# Substitutions in a minibinder against an OsmC-like protein

The target is an OsmC-like protein from Desulfitobacteriaceae.

Target sequence: MQKVSGLWQGGKKVSLSLNPDRKIVIDENGPKATDLVLAGLVGCSSGVFTMLCEKMRVDIHGLKVTAEAERATEPPKLFTKISLIYHIDVDKNLENKVISAIKLSKKYCTVYNILDQSTEISVFCYINGVSIEYDEK

Starting minibinder: YSRRQALILARWLFEGDAPDDYGMSPAQWDDFLDIMFEGMTEEEQQEFIEDVYQEMVADGEEEILNN

Folding the sequences together gives this model.
């Protein structure tokens, strides 16, 4: 059983307790709740991708994963589109293996698949600064 | 290597380090391997599987492949 609890501390402040004893505070100075949704996507995507690369013997020299979201103007202001952007530094001859790793990460990342049920996610890949065509869903 | 052997070796390699991924069905492992191999030539696939087998041997677990 995975558990997260929040303790309301007055006003807009909520202290989130994470396992194993990490805290994140949401308030006017901390992250928004919606930032944490995007952070979960980025964290999951980065973790699965790097594990896949390691197991596939793909030696990457750098990785940056970014999530950018568009929101509806009307409440509850749902995410209408998310762009998930990989910037990867890797030897050119490994490009096709990186593409396979992205496809597998997308298919088997829990957070990605949860969000994909209700929100369009577009995945973009830049290898050594060059945009690489990626087959859409 | 046969497709069956490749699946056994791939599962052995990936299952130990990805707890959130363990418990995948045989069909999911088959699809996983297909997608992984899309990024590899046949020569690269054979080399990869051979490397995984040698890692299995180094761990003393090569009997898994013979079952």
């Amino acid at each position: 059983m995975q558990k997260v609890s929040g303790l309301w501390q007055g006003g807009k402040k909520v202290s989130l307790s994470l396992n194993p004893d990490r805290k994140i505070v949401i308030d006017e100075n901390g992250p928004k709740a919606t930032d944490l949704v995007l952070a979960g996507l980025v964290g999951c995507s980065s973790g699965v991708f790097t594990m896949l690369c390691e197991k596939m013997r793909v030696d990457i020299h750098g990785l940056k994963v970014t999530a950018e979201a568009e929101r509806a103007t009307e409440p509850p202001k749902l995410f209408t589109k998310i762009s998930l952007i990989y910037h990867i530094d890797v030897d050119k001859n490994l490009e096709n293996k990186v593409i396979s790793a992205i496809k597998l990460s997308k298919k088997y990342c829990t957070v990605y698949n949860i969000l994909d049920q209700s929100t369009e996610i577009s995945v973009f890949c830049y290898i050594n600064g060059v945009s690489i065509e990626y087959d859409e869903k | 290597y046969s497709r069956r052997q490749a699946l056994i070796l791939a599962r052995w390699l990936f299952e130990g380090d990805a707890p959130d991924d363990y418990g995948m069905s045989p069909a999911q492992w088959d699809d996983f391997l297909d997608i992984m191999f899309e990024g590899m030539t046949e020569e690269e696939q054979q080399e990869f599987i051979e490397d995984v087998y040698q890692e299995m041997v180094a761990d003393g677990e090569e009997e898994i492949l013979n079952n």

All structures and outcomes here come from prediction, and none from experiment.

## Round 1: D21F

D21F is strongly favored by the calculation over the starting design. In a binder loop, Asp21 has no consistent partner, whereas Phe21 lies against target Met51, Leu52 and Tyr108. The ring probably helps by covering a hydrophobic patch that suits a carboxylate poorly. Nearby, binder Phe14 shifts from target Met51 to Met56, and binder Asp17 stops packing against target Lys55. This variant becomes the template, the running best on which substitutions are made.

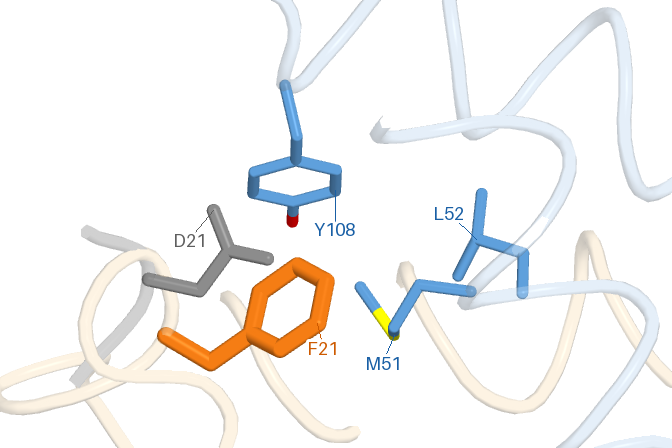
D21F beside target Met51, Leu52 and Tyr108, with the old side chain gray, the new one orange and target residues blue. The close-ups each come from a single predicted structure, whose polar contacts are dashed; a bond that most other predictions lack is treated as absent in the text.

## Round 2: F21I and M40S

Together, F21I and M40S are strongly disfavored. Ile21 reaches target Tyr108 but not Met51 or Leu52. In the loop after binder helix 2, Ser40 gives up the methionine's contact with target Lys97, and the backbone hydrogen bonds from binder Met36 and Gly39 to target Ser100 disappear. Either smaller side chain could be responsible, and neither is kept.

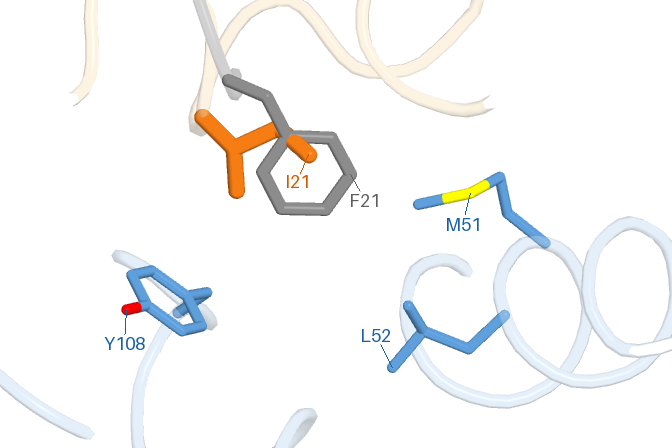
F21I with target Met51, Leu52 and Tyr108.

## Round 3: G39T and F48T

The calculation strongly disfavors G39T with F48T. In the template, Gly39 in helix 2 hydrogen-bonds through its backbone to target Ser100, while Phe48 in helix 3 rests on target Met56 and Arg57. The variant cannot be placed reliably, so crowding at position 39 and lost aromatic packing are only possible explanations. The template stands.

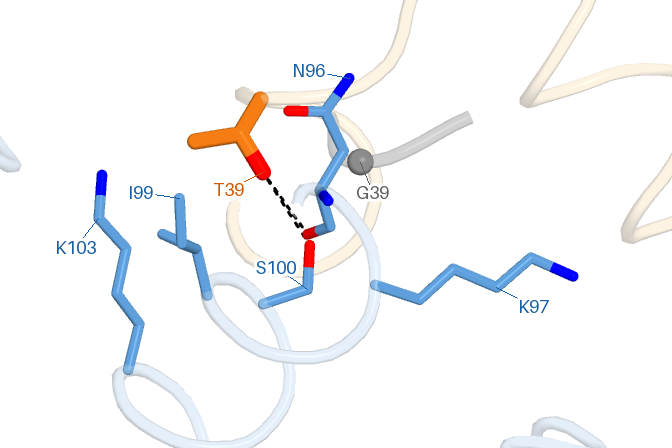
G39T near target Asn96, Lys97, Ile99, Ser100 and Lys103.

## Round 4: P19S

P19S is neither favored nor disfavored. Neither proline nor serine makes a lasting target contact from this binder loop. Binder Phe14 loses touch with target Met56, apparently at little cost. The template retains Pro19.

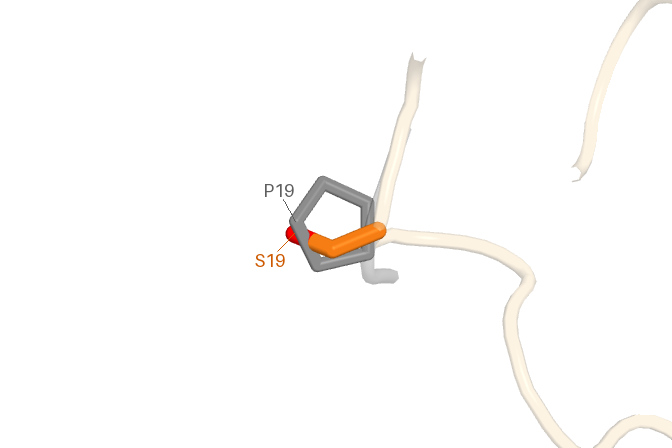
P19S, with no target residue close enough to draw.

## Round 5: F21K and E38W

Combining F21K with E38W gives a strongly disfavored variant. Lys21 only grazes target Met51, leaving the hydrophobic patch largely uncovered. In binder helix 2, Trp38 meets target Ile99 but cannot form the glutamate's salt bridge with Lys103. Binder Phe14 and Ala18 also lose target Met56 and Met51, respectively. Both substitutions may contribute, and both are dropped.

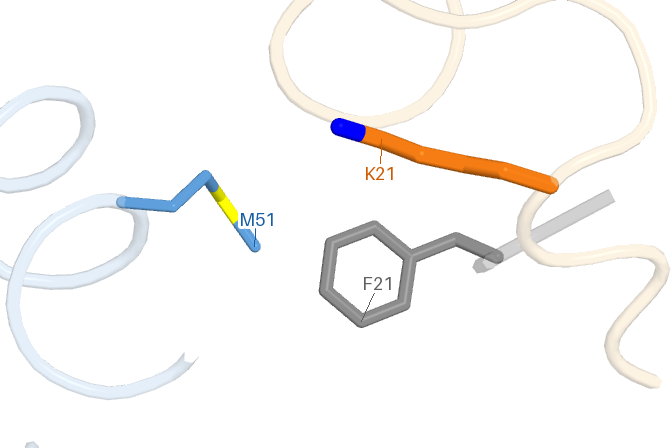
F21K near target Met51, with the old binder laid onto the new pose.

## Round 6: D17E and V52E

D17E plus V52E is heavily disfavored by the calculation. In the binder loop, Glu17 preserves the salt bridge to target Lys55 and adds packing against Met51 and Lys55. In helix 3, Glu52 forms a salt bridge with target Arg57, which valine only brushed. Binder Asp20 gains hydrogen bonds to target Thr110, and binder Phe14 trades target Met56 for Met51. Meanwhile, binder Leu13 loses its backbone hydrogen bond to target Lys55, and binder Ala18 leaves target Met51. These mixed changes do not explain so large a penalty. The template is unchanged.

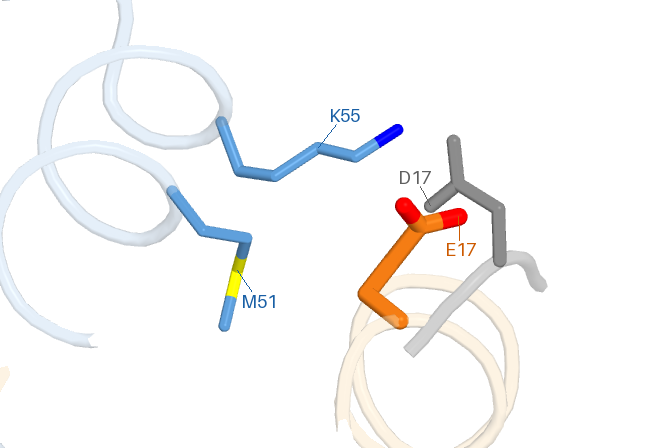
D17E with target Met51 and Lys55.

## Round 7: F32D

On its own, F32D is strongly disfavored. From binder helix 2, Phe32 sits among target Leu52, Leu104 and Tyr108. Asp32 loses Leu52, hydrogen-bonds to Tyr108 and takes over the salt bridge to target Lys107 from binder Asp31. The links from binder Phe14 to target Met56 and from binder Met36 to target Ser100 also go. The new polar contacts seem a poor exchange for a ring in this largely nonpolar site, and Phe32 stays.

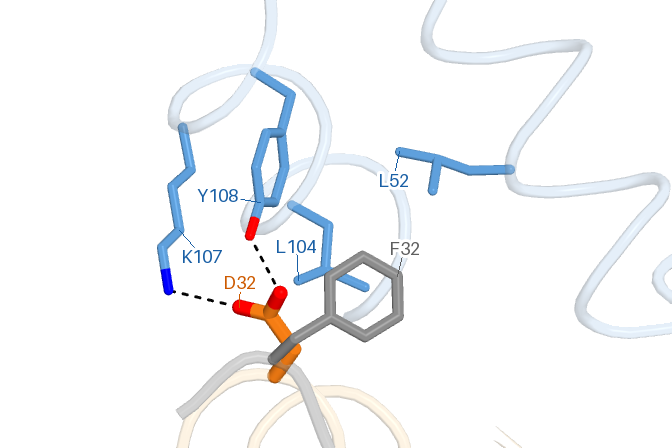
F32D among target Leu52, Leu104, Lys107 and Tyr108.

## Round 8: L13G and F32W

The calculation heavily disfavors the pair L13G and F32W. Template Leu13, in helix 1, holds target Lys55 through packing and a backbone hydrogen bond, and Phe32 contacts target Leu52, Leu104 and Tyr108. No dependable arrangement emerges for the variant, which is set aside. Glycine may loosen the helix, or tryptophan may be too bulky for the site.

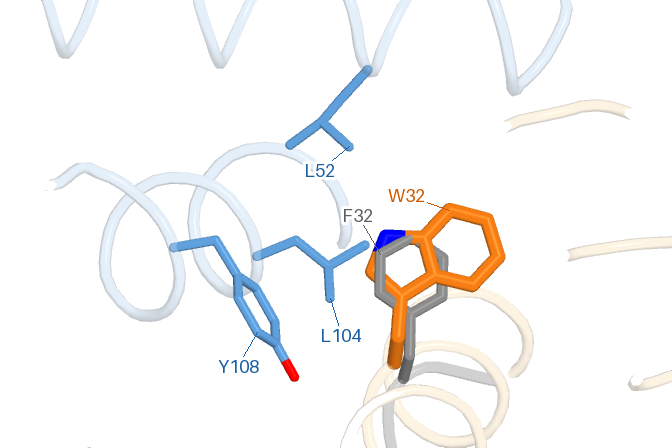
F32W with target Leu52, Leu104 and Tyr108.

## Round 9: F14G and E55K

F14G with E55K is strongly disfavored. The first removes a helix 1 ring that touches target Leu52, Lys55 and Met56. The second reverses a helix 3 charge that pairs with target Arg57. Lost packing and charge repulsion are both plausible, but the modelled complex is too uncertain to show either. Neither substitution carries forward.

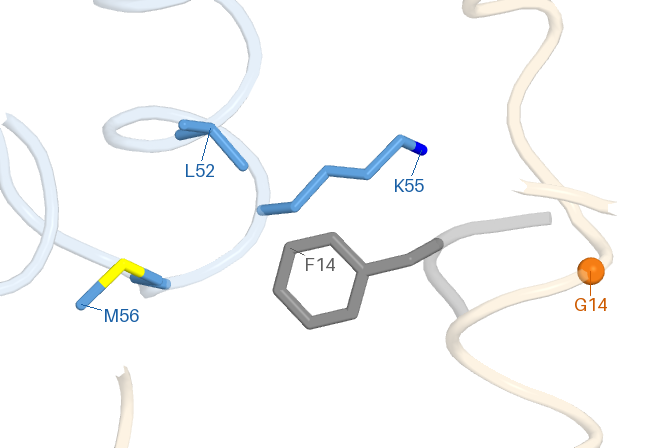
F14G near target Leu52, Lys55 and Met56, with the variant laid onto the template's pose.

## Round 10: F32V and E38I

The variant carrying F32V and E38I is disfavored. In binder helix 2, Val32 still meets target Leu104 and Tyr108 but falls short of Leu52. Ile38 merely skims target Ser100, and the salt bridge to Lys103 is gone. Binder Met36 also loses its hydrogen bond to Ser100, while binder Phe14 moves from target Met56 to Met51. Shorter reach and lost charge may both matter. The template holds.

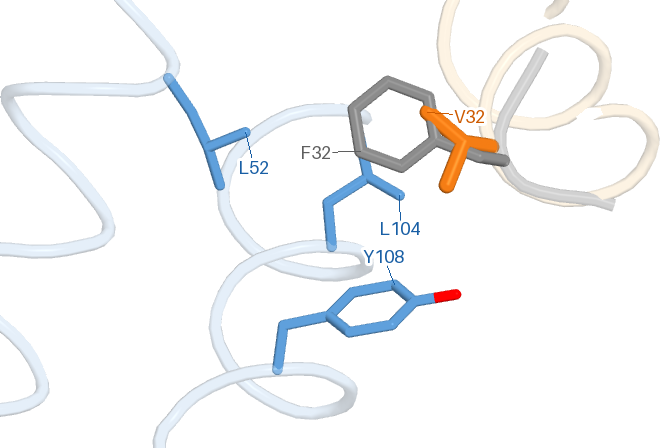
F32V with target Leu52, Leu104 and Tyr108.

## Round 11: E38R and G39M

E38R and G39M are strongly disfavored as a pair. In the template, these helix 2 neighbors engage target Lys103 and Ser100, respectively. The variant's position on the target is unresolved, although arginine could repel the lysine and methionine could obstruct the close approach that glycine allows. Both are discarded.

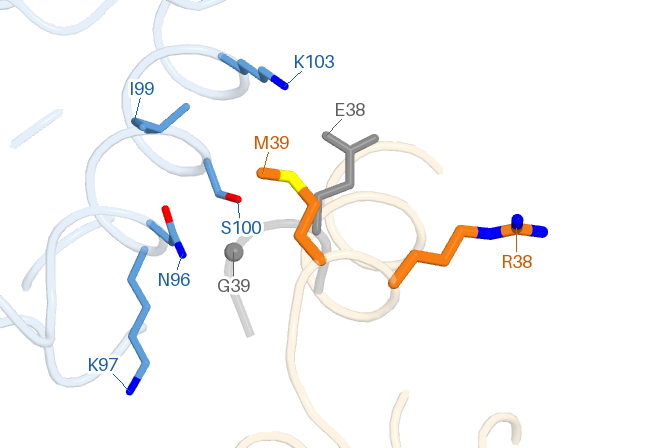
G39M and E38R near target Asn96, Lys97, Ile99, Ser100 and Lys103, with the variant laid onto the template's pose.

## Round 12: G39D

The calculation strongly disfavors G39D alone. Binder Asp39 touches target Asn96, but the glycine's backbone hydrogen bond to target Ser100 is lost. A likely reading, consistent with the threonine and methionine variants, is that this spot has little room for a side chain. Gly39 remains in the template.

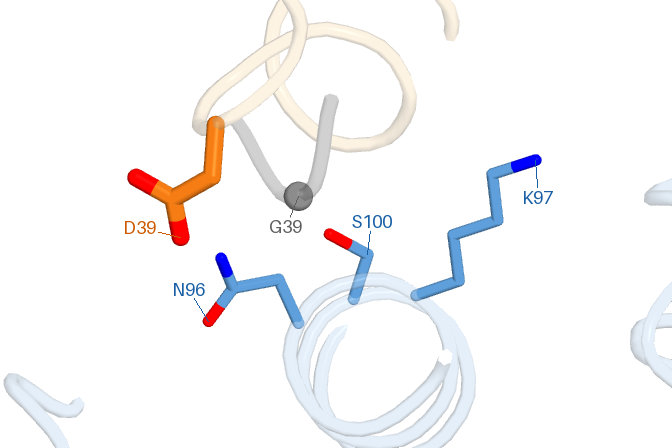
G39D beside target Asn96, Lys97 and Ser100.

## Round 13: D20I and F48W

D20I with F48W is favored by the calculation. In the binder loop, Ile20 settles against target Val48, a nonpolar side chain that aspartate scarcely reached. In helix 3, Trp48 keeps the contact with target Met56, gives up Arg57 and hydrogen-bonds to the backbone of Lys55, which a phenylalanine ring cannot do.

Elsewhere, binder Met36 and Glu44 gain packing against target Leu104 and Lys97, respectively, and binder Asp51 forms a salt bridge with target Arg57. Binder Phe14 loses target Met56, and binder Phe21 loses target Leu52. The benefit cannot be assigned to either substitution alone, and both enter the template.

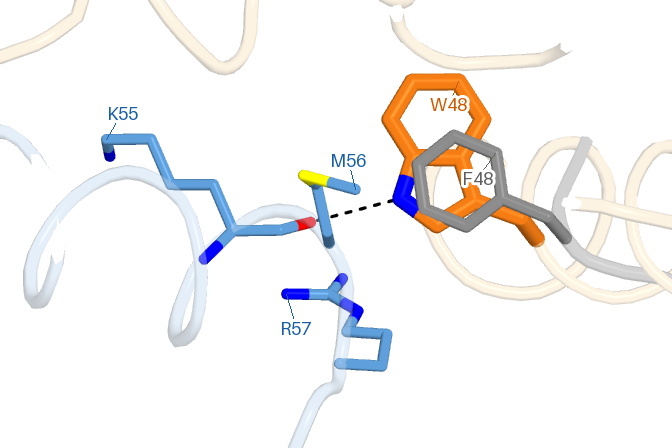
F48W with target Lys55, Met56 and Arg57.

## Round 14: G16K and D51W

The calculation favors G16K together with D51W. Binder Lys16 makes a backbone hydrogen bond to target Lys55 from a loop position where glycine had no regular contact. In helix 3, Trp51 lies against target Arg57 in place of the aspartate's salt bridge. The salt bridges from binder Asp17 to target Lys55 and from binder Glu55 to target Arg57 also lapse. Aromatic packing against arginine and the new hydrogen bond may together outweigh these ion pairs. Both substitutions join the template.

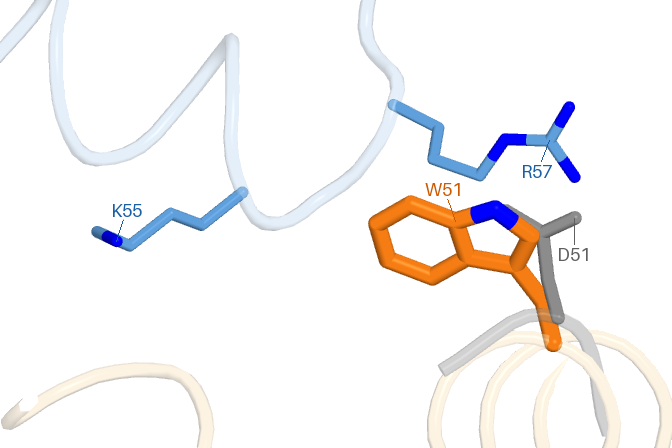
D51W with target Lys55 and Arg57.

## Round 15: W51Y

W51Y makes essentially no difference to the calculation. Binder Tyr51 rests against target Arg57 as tryptophan does, suggesting that either aromatic face serves. The template keeps Trp51.

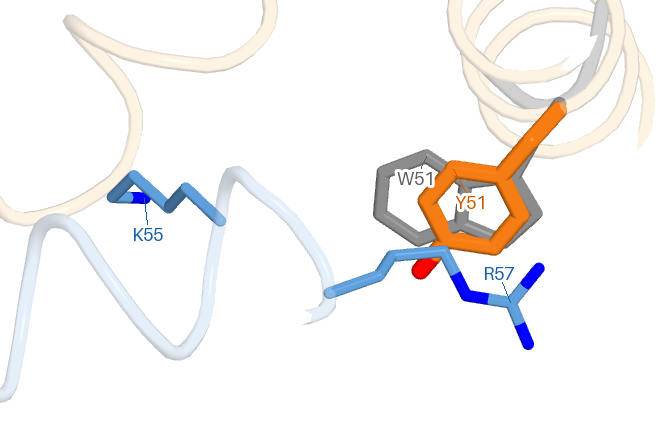
W51Y with target Lys55 and Arg57.

## Round 16: I20M

I20M comes out about level with the template. Binder Met20 maintains the loop's contact with target Val48 and extends to Tyr108, but the extra reach brings no clear predicted benefit. Ile20 is retained.

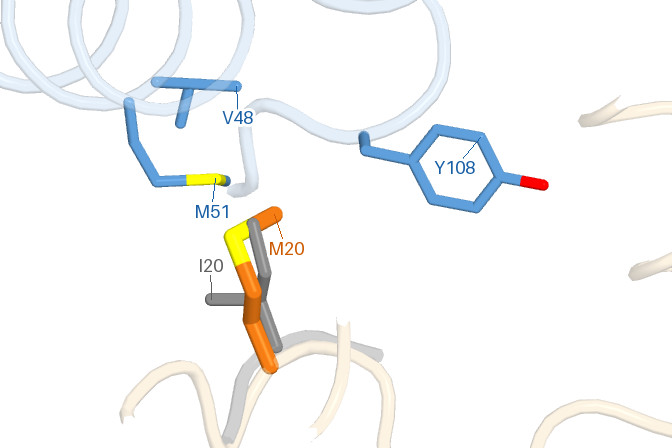
I20M with target Val48, Met51 and Tyr108.

## The final template

The best design overall is the round 14 variant, carrying G16K, D20I, D21F, F48W and D51W. The calculation strongly favors it over the start and models its interface with confidence.

Final sequence: YSRRQALILARWLFEKDAPIFYGMSPAQWDDFLDIMFEGMTEEEQQEWIEWVYQEMVADGEEEILNN

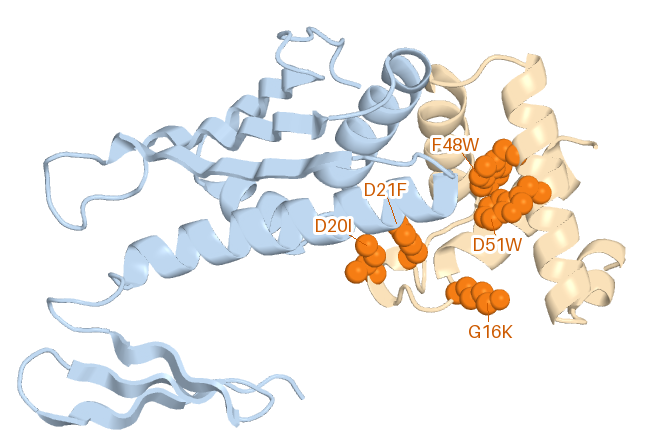
The whole final complex, with the target pale blue, the binder pale orange and side chains that differ from the start as orange spheres.

## What this target wants from a binder

The predictions favor hydrophobic cover for the target's helical surface around Val48, Met51, Leu52, Met56, Leu104 and Tyr108. The clearest cases are phenylalanines at binder positions 21 and 32, each strongly preferred to aspartate in a single substitution. Binder position 20 accepts isoleucine or methionine. Binder Leu13 and Phe14 also appear worth keeping, though each is changed only alongside another residue.

Around target Lys55 and Arg57, the favored design offers backbone hydrogen bonds from Leu13 and Lys16, a tryptophan at position 48 and an aromatic ring at 51, where tryptophan and tyrosine fare alike. The residues at 16, 48 and 51 arrive in paired substitutions, so their separate contributions are unknown. Along target Lys97, Lys103 and Lys107, it retains the acidic partners Glu44, Glu38 and Asp31, with binder Gly39 close against target Ser100.

The predictions argue against charged or smaller residues at binder positions 21 and 32, and against adding a side chain at 39. Extra salt bridges are no guarantee of better predicted binding, especially when they come at the expense of nonpolar packing or backbone hydrogen bonds.